# Side-chain substitutions in a minibinder for a bacterial acetyltransferase

The target is [ribosomal protein bS18]-alanine N-acetyltransferase from Bacillales, an enzyme that acetylates a ribosomal protein's amino terminus. The binding site spans strands, loops and parts of helices, mixing aromatic side chains with charged and polar ones.

Target sequence: MVLDDIDEVLLIERDAFTTPWEREAFETELTKNQFACYYVVVVDGKVVGYCGLWKVVDEAQITNVAVASEYRGQSYGESLMRYVMEWLKALGVVSLSLEVRVSNTPAQSLYQKLGFRKAGIRKNYYADNQEDAWVMWVKLNDNDTSN

Starting minibinder, 87 residues: LITFTPAVEAAVSPDDRRLILAMLEEILASPDGRIQDDEKSQKGSLLLVHFRLVSAEDGRAYRRWAWGRVRDGRVRIEAVVGAPIHN

The two are predicted to dock like this:
Amino acid sequence: MVLDDIDEVLLIERDAFTTPWEREAFETELTKNQFACYYVVVVDGKVVGYCGLWKVVDEAQITNVAVASEYRGQSYGESLMRYVMEWLKALGVVSLSLEVRVSNTPAQSLYQKLGFRKAGIRKNYYADNQEDAWVMWVKLNDNDTSN
Amino acid sequence: LITFTPAVEAAVSPDDRRLILAMLEEILASPDGRIQDDEKSQKGSLLLVHFRLVSAEDGRAYRRWAWGRVRDGRVRIEAVVGAPIHN
């Protein structure tokens, strides 16, 4: 993701979330957050999805994952996640975590398919309806990683 | 005892620094596992803490990472990053 992608990313963001990020949040992540890594999915010259994460040493956490509504159910979210996970493995990252709404069964099912497991609950995590989040976690290193 | 580097003190408001300090003290006093409402991960002297914070600046909930070093029971926080939690 580059600064010029943000206009298209904001369209997806506003469609996907009740309280979307503003432009400034994406700009801050791209220009000021030393741990941030952001990716886009482009189909026919259009940004149709994105994934953001924070990475420090050998740990990472997903911050954002979204696919444009007209492109959902076509495995773009899965392909993006697999690409990111392989890239993190190549960098020596051993664990990846994320938060997902307890009500978001499609996302939970995708993450379980990718090898994530429920690791805990963050109570009242989402401010809009006080919904709990599942914390989901995956080990990216199949050898000698106990973390 | 928890301290912040000058870079962190410049990057975070005094009000949010107080909230972050209080959260870190609570999390680090907890013997619990990595994955709960808040979590920590430690490898040798390196420490990563994940937490949720409602900012005094705008009242929004943020996902935060605090990263630092532990030496002789003292913690020096070298970076704090954050982004709004989606709703």

Every gain, loss or lack of change described here is a computational estimate, as is every structure. Each design makes substitutions in the current lead, the best binder so far, and is compared with it.

## Leu48Arg, Gly82Leu and His86Ser

What happens when two strand positions and the C-terminal loop change together? The combination is computed to be strongly unfavorable. Binder Leu48 originally rests against target Val56, Gly82 skims target Glu29 and Trp54, and His86 hydrogen-bonds to target Glu13 and Asn64. No reliable pose emerges, and no single substitution can be blamed.

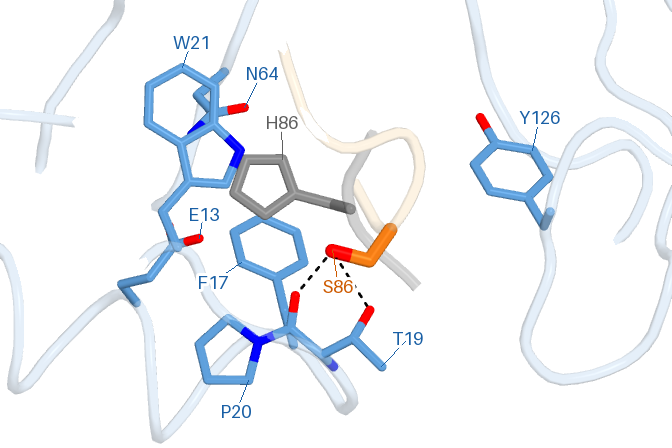
His86Ser near target Glu13, Trp21 and Asn64, with the old side chain gray, the new one orange and target residues blue. In every panel, a dashed line is a polar contact in that particular model; only those that persist from model to model count as bonds in the text.

## Val81Gln

Does glutamine suit the fifth strand? It is computed to be unfavorable. Valine sits against target Asn33, Phe35 and Trp54. The variant cannot be placed confidently, but a polar amide plausibly suits this largely aromatic patch less well.

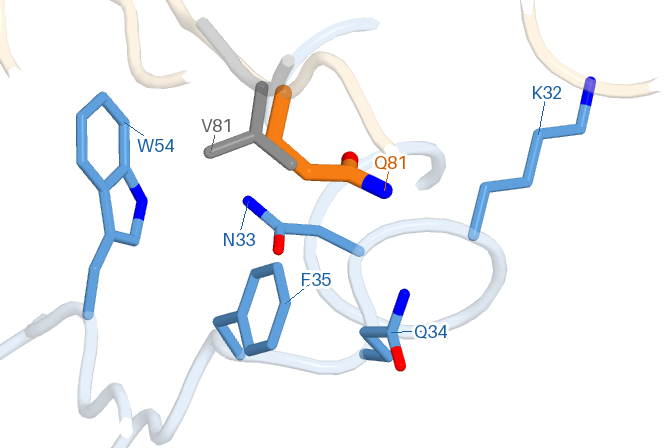
Val81Gln beside target Asn33, Phe35 and Trp54.

## Asp37Glu and His86Trp

What about enlarging two loop residues? This pair is computed to be unfavorable. Binder Asp37 hydrogen-bonds with target Arg122 and Lys123, while His86 nestles against target Phe17 and Trp21. Extra bulk could disturb either spot, though the new pose is too uncertain to tell.

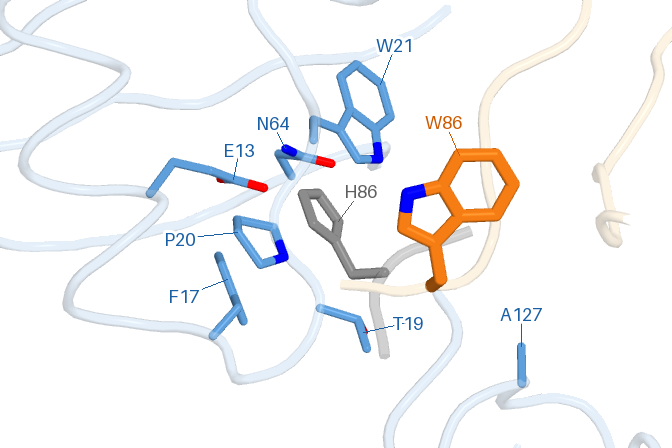
His86Trp among target Glu13, Phe17, Trp21 and Asn64.

## Ile85Ser

Can serine replace isoleucine in the terminal loop? The substitution is computed to be highly unfavorable. Isoleucine lies against target Tyr125 and Tyr126. There is no dependable model of the new complex, but small, polar serine probably covers those rings poorly.

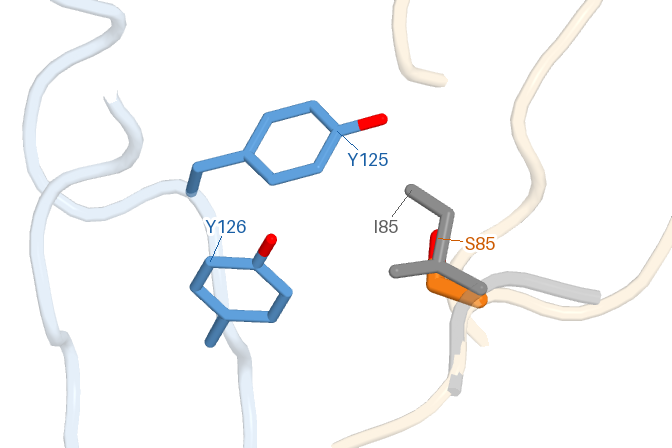
Ile85Ser next to target Tyr125 and Tyr126.

## Ile35Met, Trp65Tyr and Asn87Glu

How do two loop substitutions combine with a smaller ring on the fourth strand? They are computed to be neutral, so the starting design remains the current lead. Binder position 35 makes no lasting contact either way. Tyrosine keeps tryptophan's contacts with target Trp54 and Val56 but loses others, including a hydrogen bond to Gln61. Glutamate adds hydrogen bonds to target Thr19, Arg101 and Asp128, yet approaches Asp128's negative charge. Gains and losses may cancel.

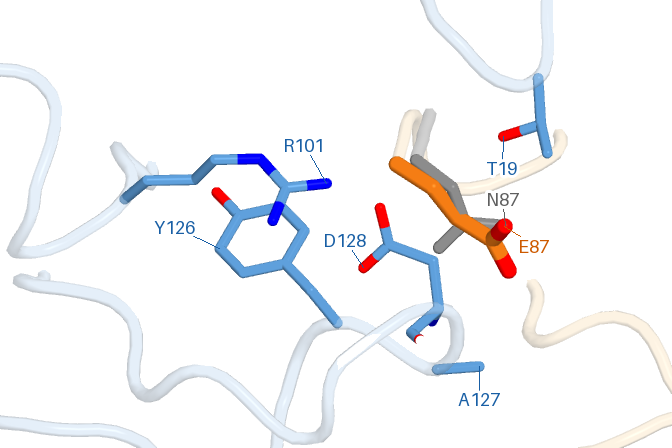
Asn87Glu with target Thr19, Arg101 and Asp128.

## His86Asn

How does asparagine fare in the terminal loop? It is computed to be favorable, and this design becomes the current lead. Asparagine preserves histidine's hydrogen bonds to target Glu13 and Asn64 and its packing against Phe17 and Trp21. Neighboring binder Asn87 now reaches target Arg101 and Tyr126, suggesting that the compact amide helps the loop settle.

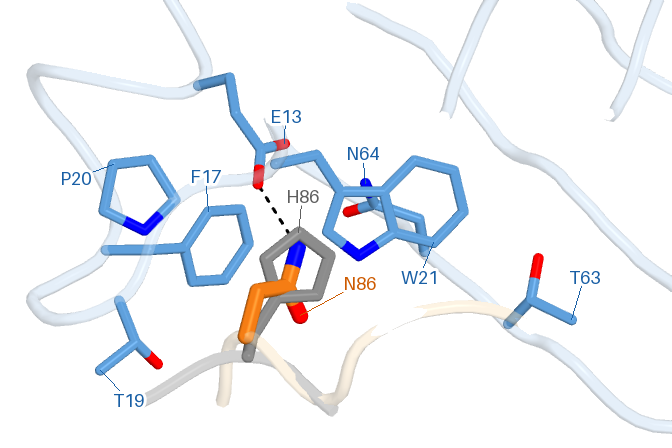
His86Asn amid target Glu13, Phe17, Trp21 and Asn64.

## Glu39Ile, Arg64Phe and Asn87Val

What if three polar side chains turn hydrophobic? The result is computed to be unfavorable. On the binder's second strand, Ile39 forfeits the salt bridge to target Arg122, a possible cause. Binder position 64 still only grazes target Trp54, while Val87 trades a backbone hydrogen bond to target Arg101 for ones to Thr18 and Thr19.

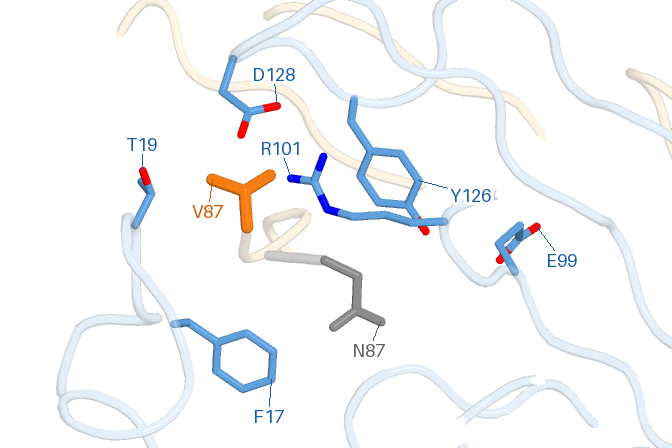
Asn87Val near target Thr19, Arg101 and Tyr126.

## Gln36Asn

Does shortening this loop amide matter? The effect is computed to be neutral, and the current lead stays. Neither side chain holds a steady contact with the target here.

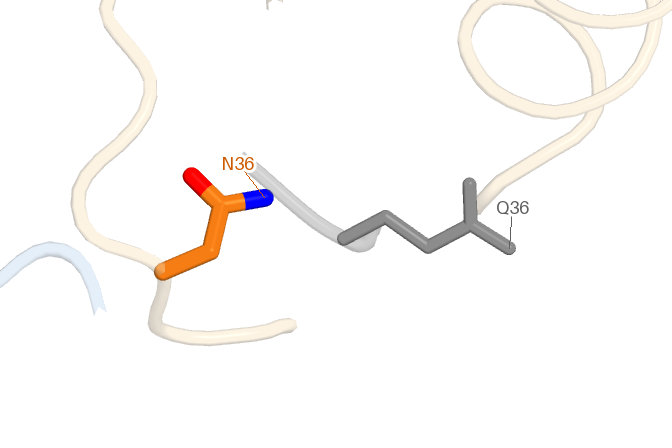
Gln36Asn, with the old binder overlaid on the new pose and no target residue close enough to draw.

## His50Lys

What does lysine do on the third strand? It is computed to be favorable and joins the current lead. Histidine merely brushes target Gln61 and Arg122, whereas the long, positive lysine forms a salt bridge with target Glu59, the likely source of the gain.

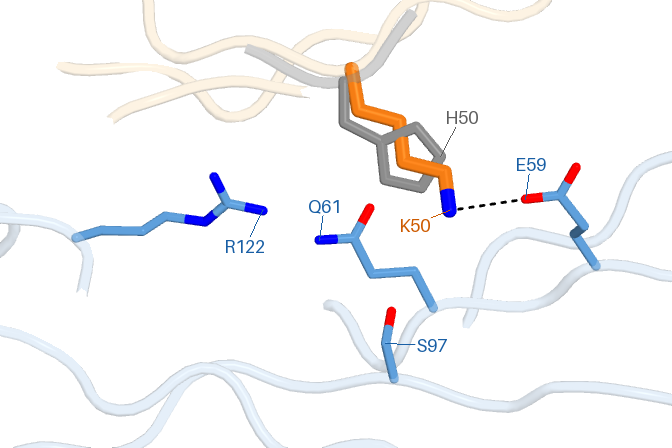
His50Lys beside target Glu59, Gln61 and Arg122.

## Gln36Ile, Lys50Gln and Ala83Trp

How does this trio, spread over a loop and two strands, compare? It is computed to be very unfavorable, with no trustworthy pose. Binder Gln36 has little contact to lose, but replacing Lys50 removes the charge paired with target Glu59. Tryptophan may also overfill binder Ala83's space against target Trp21 and Trp54. Their effects cannot be separated.

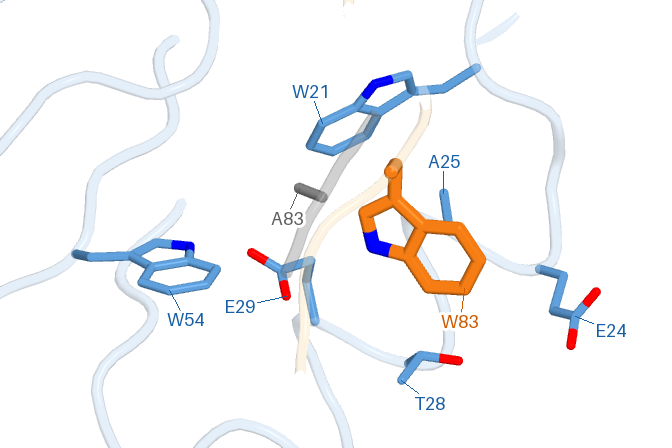
Ala83Trp near target Trp21, Ala25 and Trp54.

## Asp38Gly, Ala79His and Val81Ile

What follows from trimming a second-strand residue and enlarging two on the fifth? The set is computed to be favorable, and all three carry forward. Binder position 38 remains marginal to target Arg122. Histidine keeps alanine's contact with target Phe35 and adds a hydrogen bond to Gln34. Isoleucine meets the same target Asn33, Phe35 and Trp54 as valine, perhaps more snugly. Credit belongs to the group.

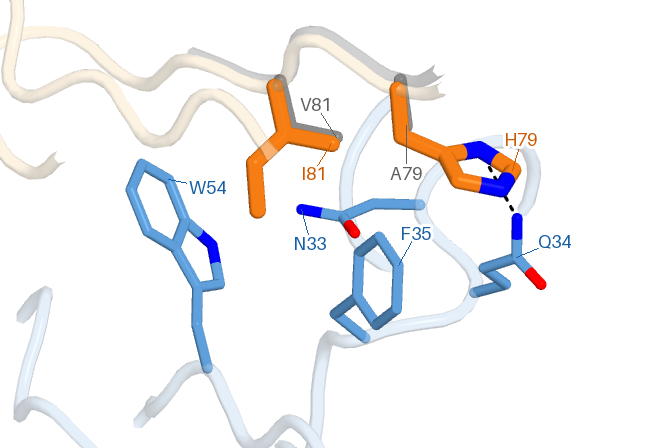
Val81Ile and Ala79His with target Asn33, Gln34, Phe35 and Trp54.

## His79Met

Can methionine stand in for that histidine? The swap is computed to be neutral, so histidine stays. Methionine loses the hydrogen bond to target Gln34 but leans on both Gln34 and Phe35, which may compensate.

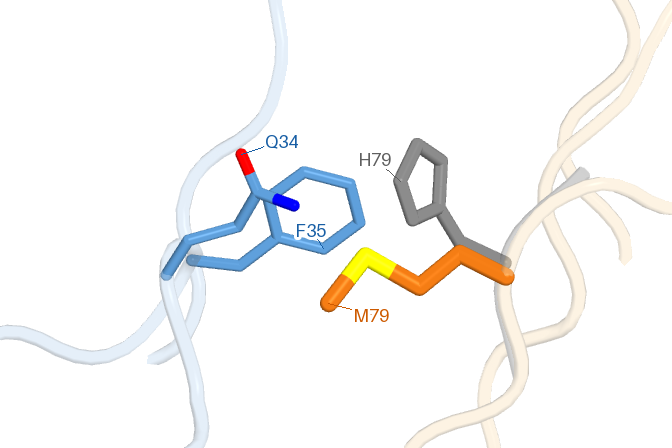
His79Met beside target Gln34 and Phe35.

## Ile85Asn

Does an amide suit this terminal-loop position? Asparagine is computed to be unfavorable. It keeps contact with target Tyr125 but loses Tyr126, and binder Arg52 loses its hydrogen bond to target Tyr125. Together with the serine result, this suggests the tyrosines prefer a hydrophobic partner.

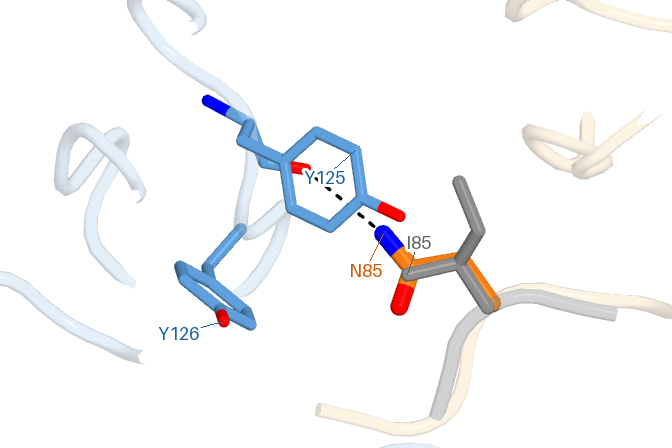
Ile85Asn alongside target Tyr125 and Tyr126.

## Arg52Leu

What if leucine replaces this third-strand arginine? The design is computed to be unfavorable. Leucine still touches target Tyr125 but cannot supply arginine's hydrogen bond to its backbone, which probably matters. Binder Leu48 also loses contact with target Val56 and Glu59.

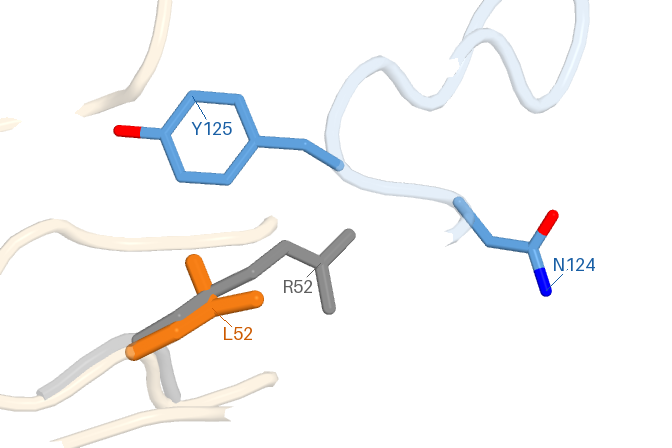
Arg52Leu near target Asn124 and Tyr125.

## Gln36Asn and Trp67Ile

How does the shorter loop amide fare alongside a smaller fourth-strand residue? The pair is computed to be favorable and gives the new current lead. Binder Gln36 by now rests against target Arg122 and Lys123, and asparagine adds hydrogen bonds to both. Isoleucine keeps tryptophan's contact with target Phe35 but drops Val56 and Val57. Gln36Asn alone is neutral in an earlier background, so the gain cannot simply be assigned to it.

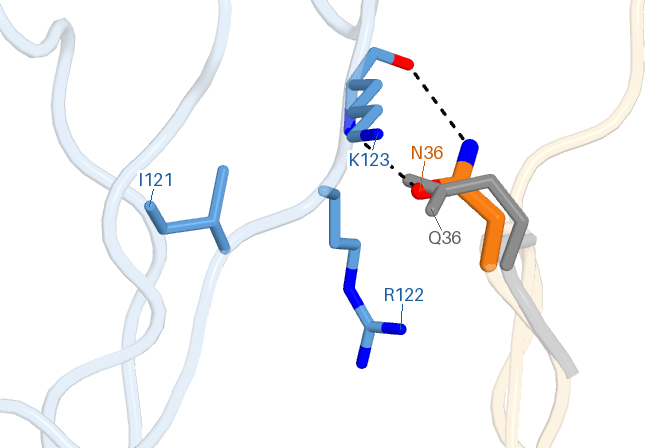
Gln36Asn with target Ile121, Arg122 and Lys123.

## Arg64Leu

Does removing this fourth-strand charge matter? It is computed to make little difference, and arginine stays. Both side chains only skim target Trp54, so little seems to be at stake.

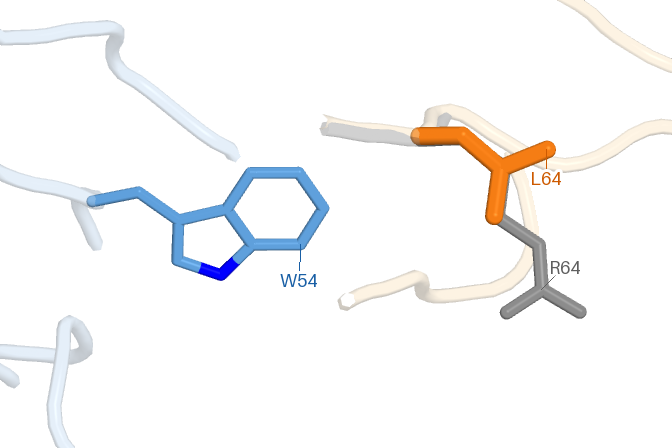
Arg64Leu beside target Trp54.

## Asn86Tyr and Asn87Trp

What if the binder ends in two aromatics? This is computed to be strongly unfavorable. Tyrosine still meets target Phe17 and Trp21 but loses the hydrogen bonds to Glu13 and Asn64. Tryptophan retains target Thr19 and Asp128 while giving up Arg101 and Tyr126. Together, the rings appear to disrupt a closely fitted polar network.

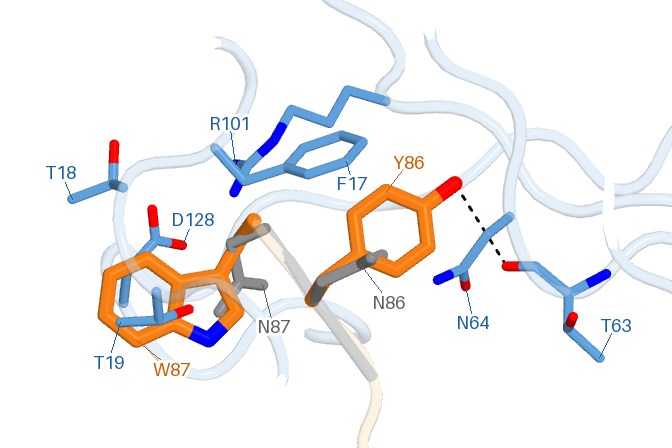
Asn86Tyr and Asn87Trp among target Phe17, Thr19, Asn64 and Arg101.

## Ile35Leu

Does the branching of this loop residue count? The substitution is computed to be neutral and is not kept. Either isomer makes only glancing contact with target Arg122.

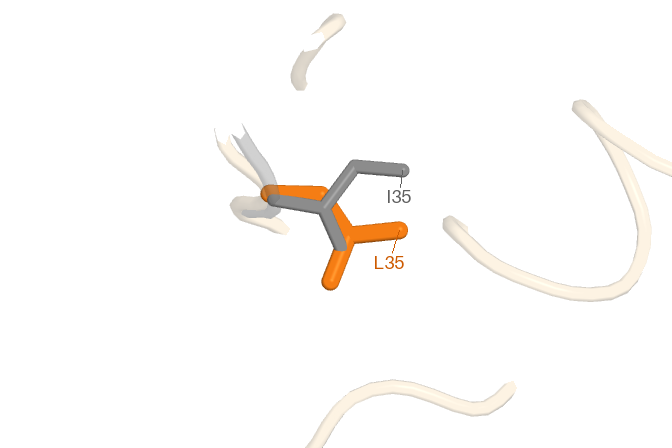
Ile35Leu, with no target residue near enough to draw.

## What the predictions favor

The best design overall carries Gln36Asn, Asp38Gly, His50Lys, Trp67Ile, Ala79His, Val81Ile and His86Asn. It is computed to be far more favorable than the start, with a confidently predicted interface.

Final sequence: LITFTPAVEAAVSPDDRRLILAMLEEILASPDGRINDGEKSQKGSLLLVKFRLVSAEDGRAYRRWAIGRVRDGRVRIEHVIGAPINN

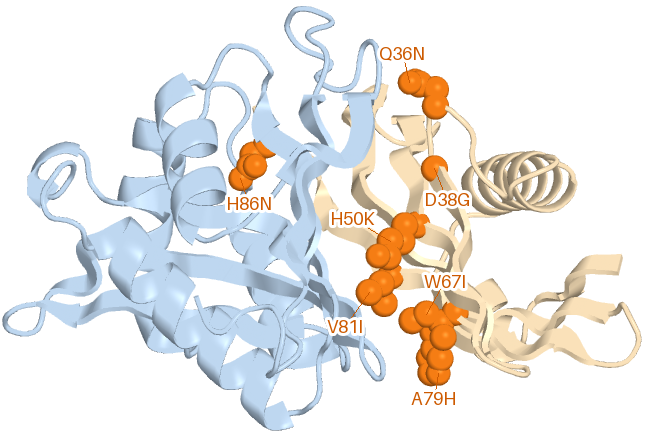
The final complex, with the target pale blue, the binder pale orange and side chains that differ from the start as orange spheres.

The predictions favor hydrophobic side chains on the target's aromatic patches: binder Ile81 against target Phe35 and Trp54, and binder Ile85 against target Tyr125 and Tyr126. Binder Arg63 and Trp65 also make broad contacts around target Trp54, though neither is tested alone.

Around these, they favor matched polar partners: binder Lys50 for target Glu59, binder Arg52 for the backbone of target Tyr125, and probably binder Glu39 for target Arg122. A compact amide at binder position 86 suits target Glu13 and Asn64. Binder position 79 accepts histidine or methionine, and positions 35 and 64 tolerate leucine.

The predictions argue against polar residues at binder positions 81 and 85, against losing Arg52's hydrogen bond and, on evidence from combined substitutions only, against bulky aromatics at 83, 86 and 87.